# Shaping a nanobody against an Oscillospiraceae transcriptional antiterminator

Target sequence, possibly a single domain of the antiterminator: MYGMDIRNRLDLLKKSGTISQESYDDVLKVAAYFREKNGITLTEENASAFVTHLAMALERVRKGEKVVPLDRGVYEAATREPTFAQASSCCRDIRRILPQIPEAESEYICTHVGVLLARIKEGGKQ

Starting nanobody: QVQLQESGGGLVQAGGSLRLSCAASGSVHDILMMGWYRQAPGKQREFVAISFLTSYFYAGSVKGRFTISRDNAKNTVYLQMNSLEPEDTAVYYCNVLQSGQQYWGQGTQVTVSA

The site is mostly helical, spanning target Ala49 to Arg60, Gly73 to Ala78 and Tyr108 to Arg119, with a loop around target Val68. Numbering runs sequentially along each chain, without an antibody scheme, and residues are the nanobody's unless marked as the target's. All structures and effects on binding come from computation, not experiment. Each round mutates the working design, the best one so far.

## The three CDR loops

Leu32 and Leu97 both rest against target Tyr108. What happens with asparagine in place of Leu32 and proline in place of Leu97?

The pair is predicted to destabilize the complex. Asn32 only grazes the target, Pro97 makes no lasting contact, and Met33 leaves target Leu70. Lost hydrophobic cover is the likely cost.

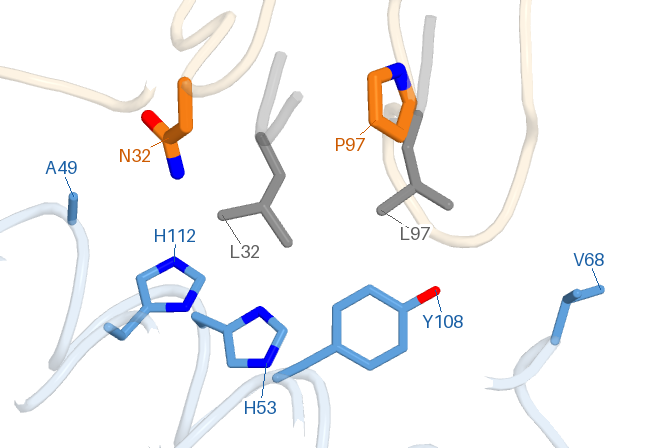
Asn32 and Pro97 (orange) replace leucines (gray) near target Tyr108 and His112 (blue). In every panel, a dashed line is a polar contact in that particular model; some don't hold up in repeat predictions, and the text doesn't count them.

Phe57 lies against target Ala77, Ala78, Glu81 and Thr111, while Tyr58 grazes that same Ala77. What about tryptophan in place of Phe57 and leucine in place of Tyr58?

Strong destabilization is predicted. The model finds no reliable pose, so contacts cannot explain why.

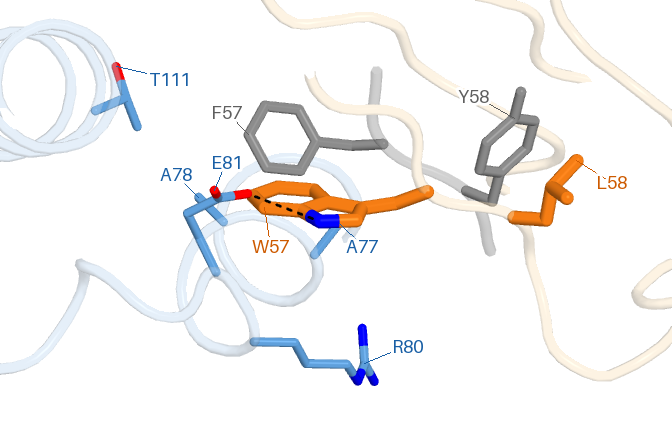
The Trp57 and Leu58 mutations, with target Ala77, Ala78 and Glu81.

Phe52 meets target Thr111, His112 and Val115, the last shared with Ser55. How does the design fare with glycine in place of Phe52 and threonine in place of Ser55?

This is predicted to destabilize the complex greatly. Thr55 keeps target Val115, but Gly52 holds nothing and the nanobody shifts, probably for want of the ring.

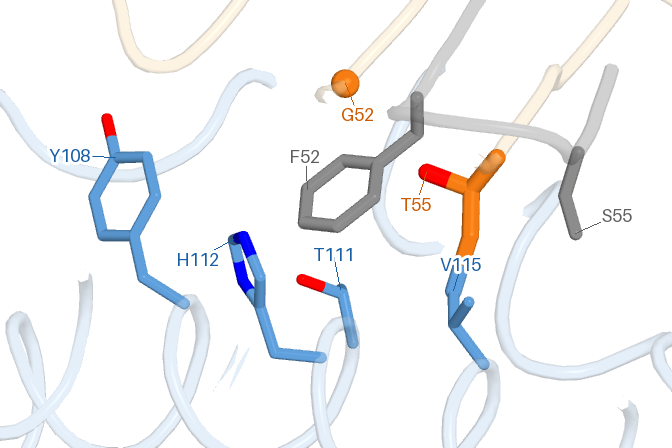
The Gly52 and Thr55 mutations, with target Thr111, His112 and Val115.

Leu53 touches target Ala49 and His112, and Tyr56 has no steady partner. What follows from glutamate in place of Leu53 and alanine in place of Tyr56?

The predicted complex is much less stable. Glu53 keeps target Ala49 and forms a salt bridge with target Arg119, but loses the histidine, while Phe47 leaves target Ala77. The charge pair apparently cannot offset the other changes.

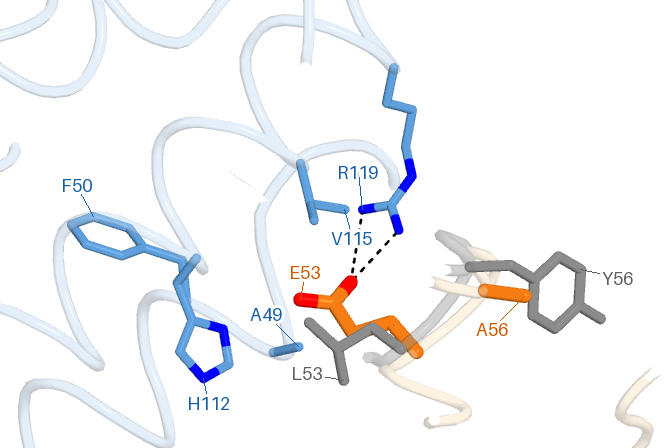
The Glu53 and Ala56 mutations, with target Ala49, His112 and Arg119.

In CDR3, Gly100 skims target Arg60, Val67 and Val68, and Gln102 leans on the last. What comes of phenylalanine in place of Gly100 and isoleucine in place of Gln102?

They are predicted to destabilize the complex sharply. Phe100 sits against target Arg60 and Val67, and Ile102 retains target Val68, so the contacts leave the loss unexplained.

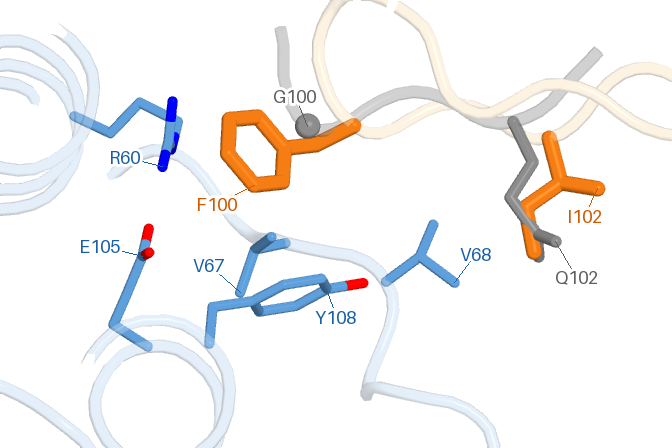
The Phe100 and Ile102 mutations, with target Arg60, Val67 and Val68.

Asp30 in CDR1 brushes target Thr52, and Gln101 lacks a steady contact. What about asparagine in place of Asp30 and lysine in place of Gln101?

The pair is predicted to stabilize the complex, and both mutations join the working design. Neither gains contacts, but Gly100 now makes a backbone-to-backbone hydrogen bond with target Val68. The benefit may be indirect, and neither mutation can be credited alone.

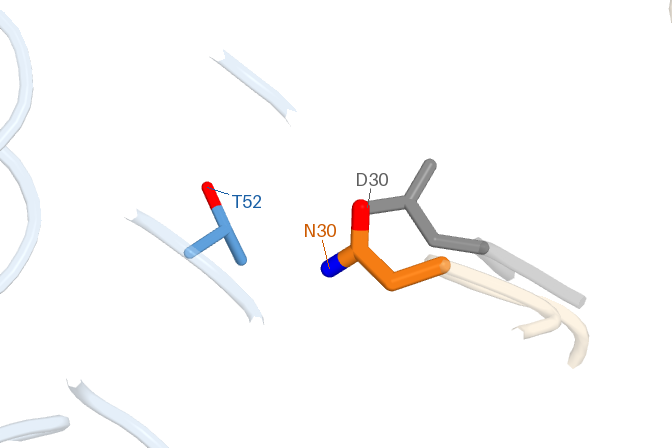
The Asn30 mutation, with target Thr52.

## CDR2 on the helices, CDR3 at the loop

Ser55 touches target Val115, and Gly100 bonds to target Val68. What happens with lysine in place of Ser55 and aspartate in place of Gly100?

A large destabilization is predicted. Lys55 gains a salt bridge to target Glu81, but Asp100 loses the backbone bond and lies against target Arg60, near target Glu65. The missing bond and neighboring negative charges may both hurt.

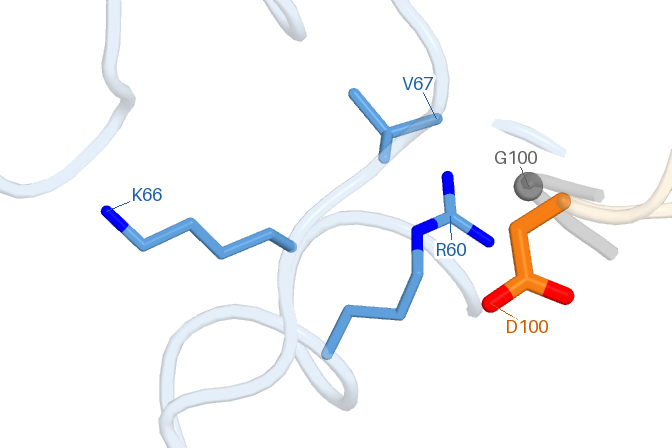
The Asp100 mutation, with target Arg60, Lys66 and Val67.

Phe52 and Ser55 share target Val115. What results from tyrosine in place of Phe52 and alanine in place of Ser55?

This round is predicted to destabilize the complex strongly. Tyr52 keeps the ring's partners, but Ala55 scarcely reaches the valine, and Leu32 and Met33 lose target Tyr108 and Leu70, respectively. The added hydroxyl may disturb nearby packing.

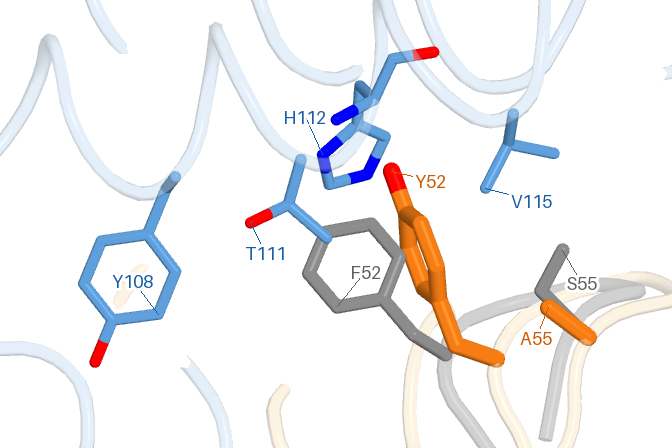
The Tyr52 and Ala55 mutations, with target Thr111, His112 and Val115.

Phe52 covers the helix around target His112, and Leu97 meets target Tyr108. What about tyrosine in place of Phe52 with glutamate in place of Leu97?

Predicted stability falls steeply. No dependable pose emerges to show the cause.

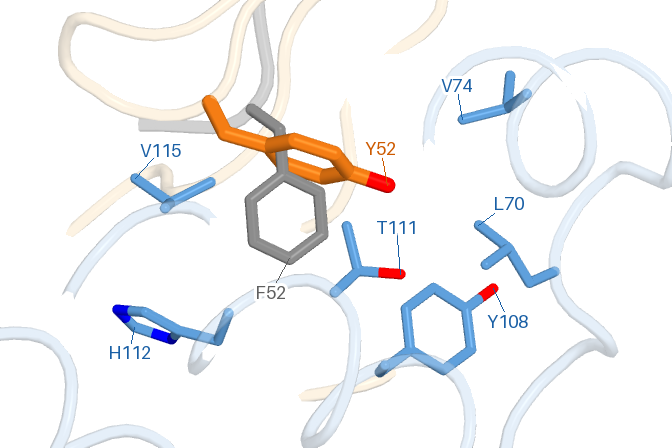
The Tyr52 mutation, overlaid on the earlier pose, with target Tyr108 and His112.

From those same contacts, how does tyrosine in place of Phe52 fare with tyrosine in place of Leu97?

It too is predicted to destabilize the complex greatly, again without a reliable pose. Suspicion falls on the recurring Tyr52, although it is never tested alone.

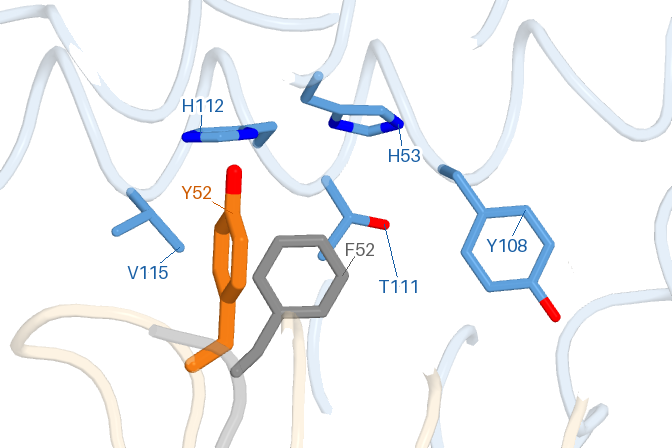
The Tyr52 mutation, overlaid on the earlier pose, with target Thr111 and Val115.

Asn30 brushes target Thr52, and Phe57 spans target Ala77, Ala78, Glu81 and Thr111. What follows from glutamine in place of Asn30 and leucine in place of Phe57?

The model predicts severe destabilization. Gln30 grazes target Arg9, Leu57 keeps only target Ala78 and Glu81, and Leu32, Met33 and Leu53 all lose packing. Leucine probably cannot cover the surface as the flat ring does.

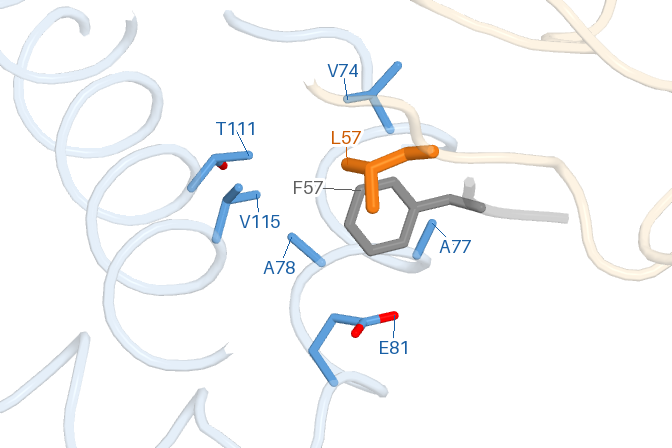
The Leu57 mutation, with target Ala77, Ala78, Glu81 and Thr111.

With Ser55 on target Val115 and Gly100 bonded to target Val68, what comes of aspartate in place of Ser55 and proline in place of Gly100?

Together they are predicted to destabilize the complex. Asp55 hydrogen-bonds to target His112 and pairs with target Arg119, but the pose shifts and Leu32 and Met33 lose packing. Pro100, which has no amide hydrogen, loses the backbone bond, plausibly adding to the cost.

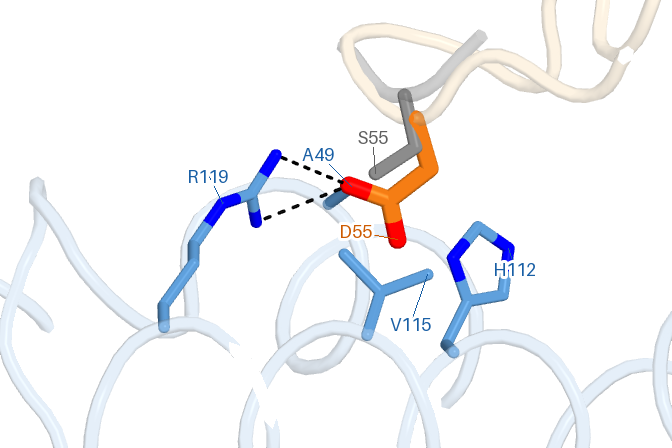
The Asp55 mutation near target His112 and Arg119, with the old binder overlaid on the new pose.

From the same starting contacts, what about aspartate in place of Ser55 and methionine in place of Gly100?

Here the predicted destabilization is large. Asp55 makes the same polar contacts, and Met100 lies along target Arg60, Val67 and Val68 without the backbone bond. Leu32 and Met33 again lose packing, suggesting that the new contacts are a poor trade.

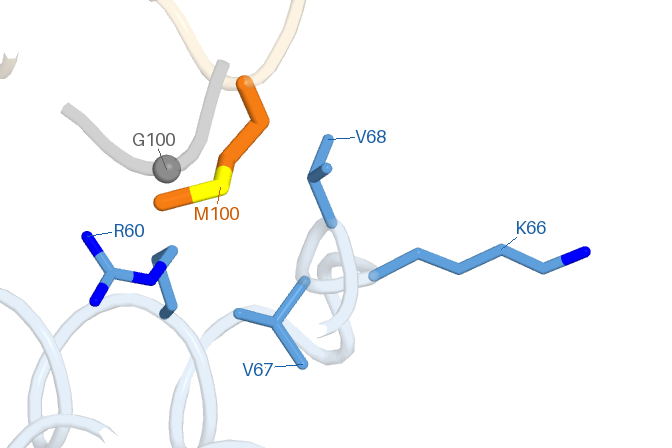
The Met100 mutation, with target Arg60, Val67 and Val68.

Leu53 meets target Ala49 and His112, and Ser55 meets target Val115. What happens with alanine in place of Leu53 and glutamate in place of Ser55?

This is predicted to destabilize the complex heavily. Glu55 forms a salt bridge with target Arg119, but Ala53 hardly reaches leucine's partners, which likely matters more.

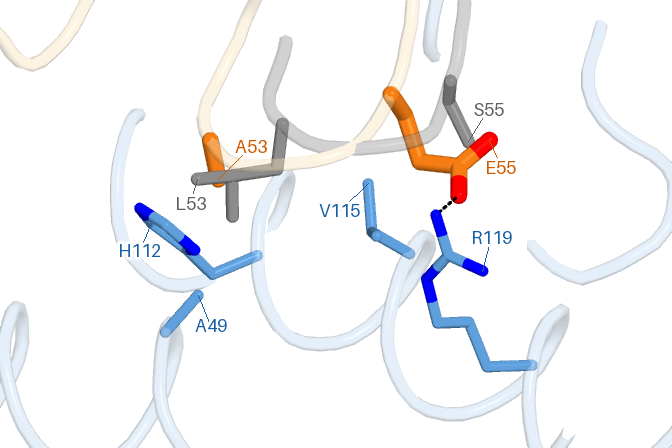
The Ala53 and Glu55 mutations, with target Ala49, His112 and Arg119.

Leu97 rests on target Tyr108, and Ser99 skims target Arg60. What results from isoleucine in place of Leu97 and glycine in place of Ser99?

These mutations are predicted to stabilize the complex and enter the working design. Ile97 now meets target Val68, while Gly99 still skims the arginine. Altered branching and a more flexible backbone may help CDR3 fit the target loop.

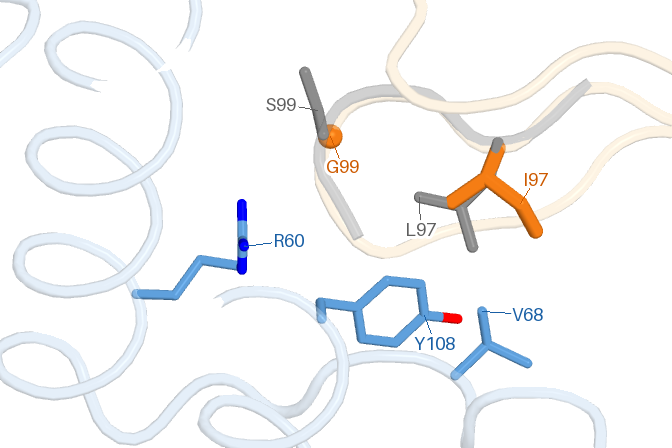
The Ile97 and Gly99 mutations, with target Arg60, Val68 and Tyr108.

## The patch at target Ala49 and His112

Leu53 occupies this patch, with Ser55 on target Val115. What about aspartate in place of Leu53 and methionine in place of Ser55?

Predicted stability is essentially unchanged, so the working design stays. Asp53 touches target Ala49 and Val115, Met55 reaches target Glu81 and Val115, and Leu32 picks up target His112. Such gains may balance the missing leucine.

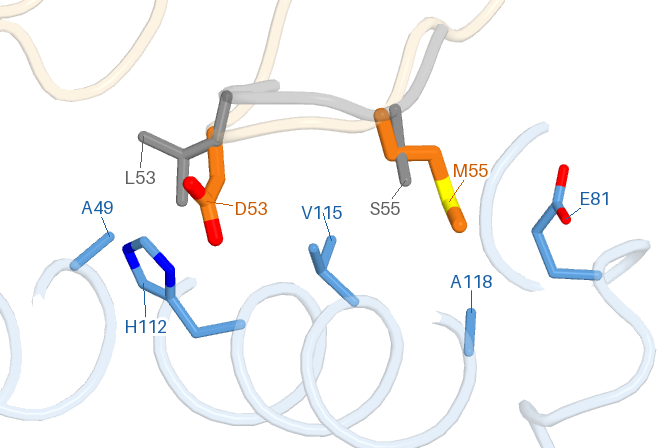
The Asp53 and Met55 mutations, with target Ala49, Glu81 and Val115.

Val28 has no steady partner, and Leu53 still covers the patch. What follows from threonine in place of Val28 and aspartate in place of Leu53?

This pairing is predicted to destabilize the complex. Thr28 remains unengaged, Asp53 has the same partners as in the previous round, and Met33 loses target Leu70 and Tyr108. Met55 may have been compensating earlier, though Thr28 could also be responsible.

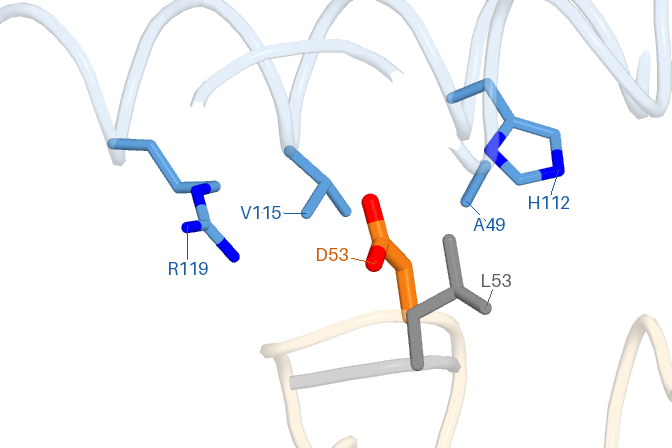
The Asp53 mutation, with target Ala49, His112 and Val115.

Phe52 contacts target Thr111 and His112, next to Leu53 on the patch. How does the design fare with serine in place of each?

Destabilization is predicted. Ser53 hydrogen-bonds to target His112, but Ser52 has no lasting contact, and Met33, Ser55 and Phe57 each lose a partner. Gains elsewhere seem insufficient to replace the hydrophobic bulk.

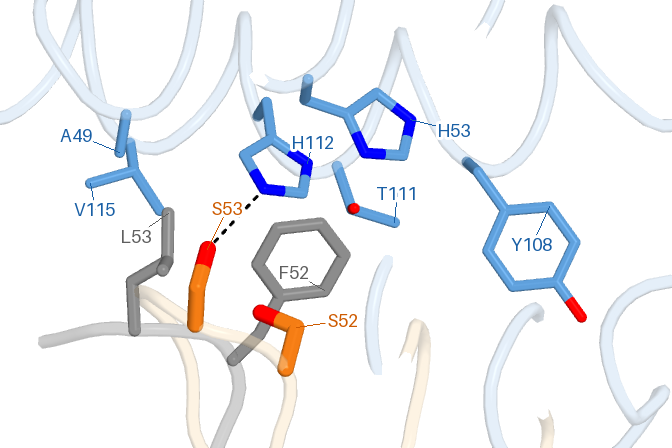
The Ser52 and Ser53 mutations, with target Ala49, Thr111 and His112.

## The whole interface

The best design carries Asn30, Ile97, Gly99 and Lys101, and is predicted to form a far more stable complex than the starting nanobody, with a confidently modelled interface.

Its sequence: QVQLQESGGGLVQAGGSLRLSCAASGSVHNILMMGWYRQAPGKQREFVAISFLTSYFYAGSVKGRFTISRDNAKNTVYLQMNSLEPEDTAVYYCNVIQGGKQYWGQGTQVTVSA

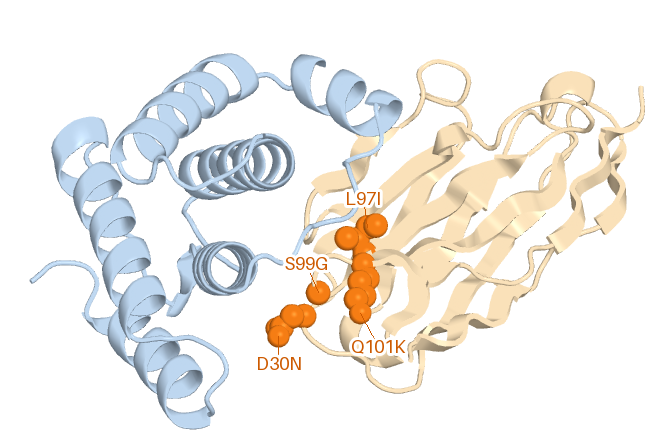
The final complex, with the target pale blue, the nanobody pale orange and mutated side chains as orange spheres.

The predictions favor hydrophobic cover on the helices: Phe52 on target Thr111 and His112, Phe57 around target Ala78, and Leu53 on target Ala49, with a small serine at position 55 sufficient beside target Val115. Leu32 and Met33 cover target Tyr108, Phe47 and Ile50 meet target Val74, and Tyr37 meets target Asp71. At target Val68, they favor branched Ile97, Gln102 and a backbone hydrogen bond from Gly100.

Because mutations come in pairs, single-position preferences remain inferences. Still, the predictions argue against replacing Phe52 or Phe57, adding a side chain at position 100, or trading hydrophobic packing for salt bridges to target Arg119.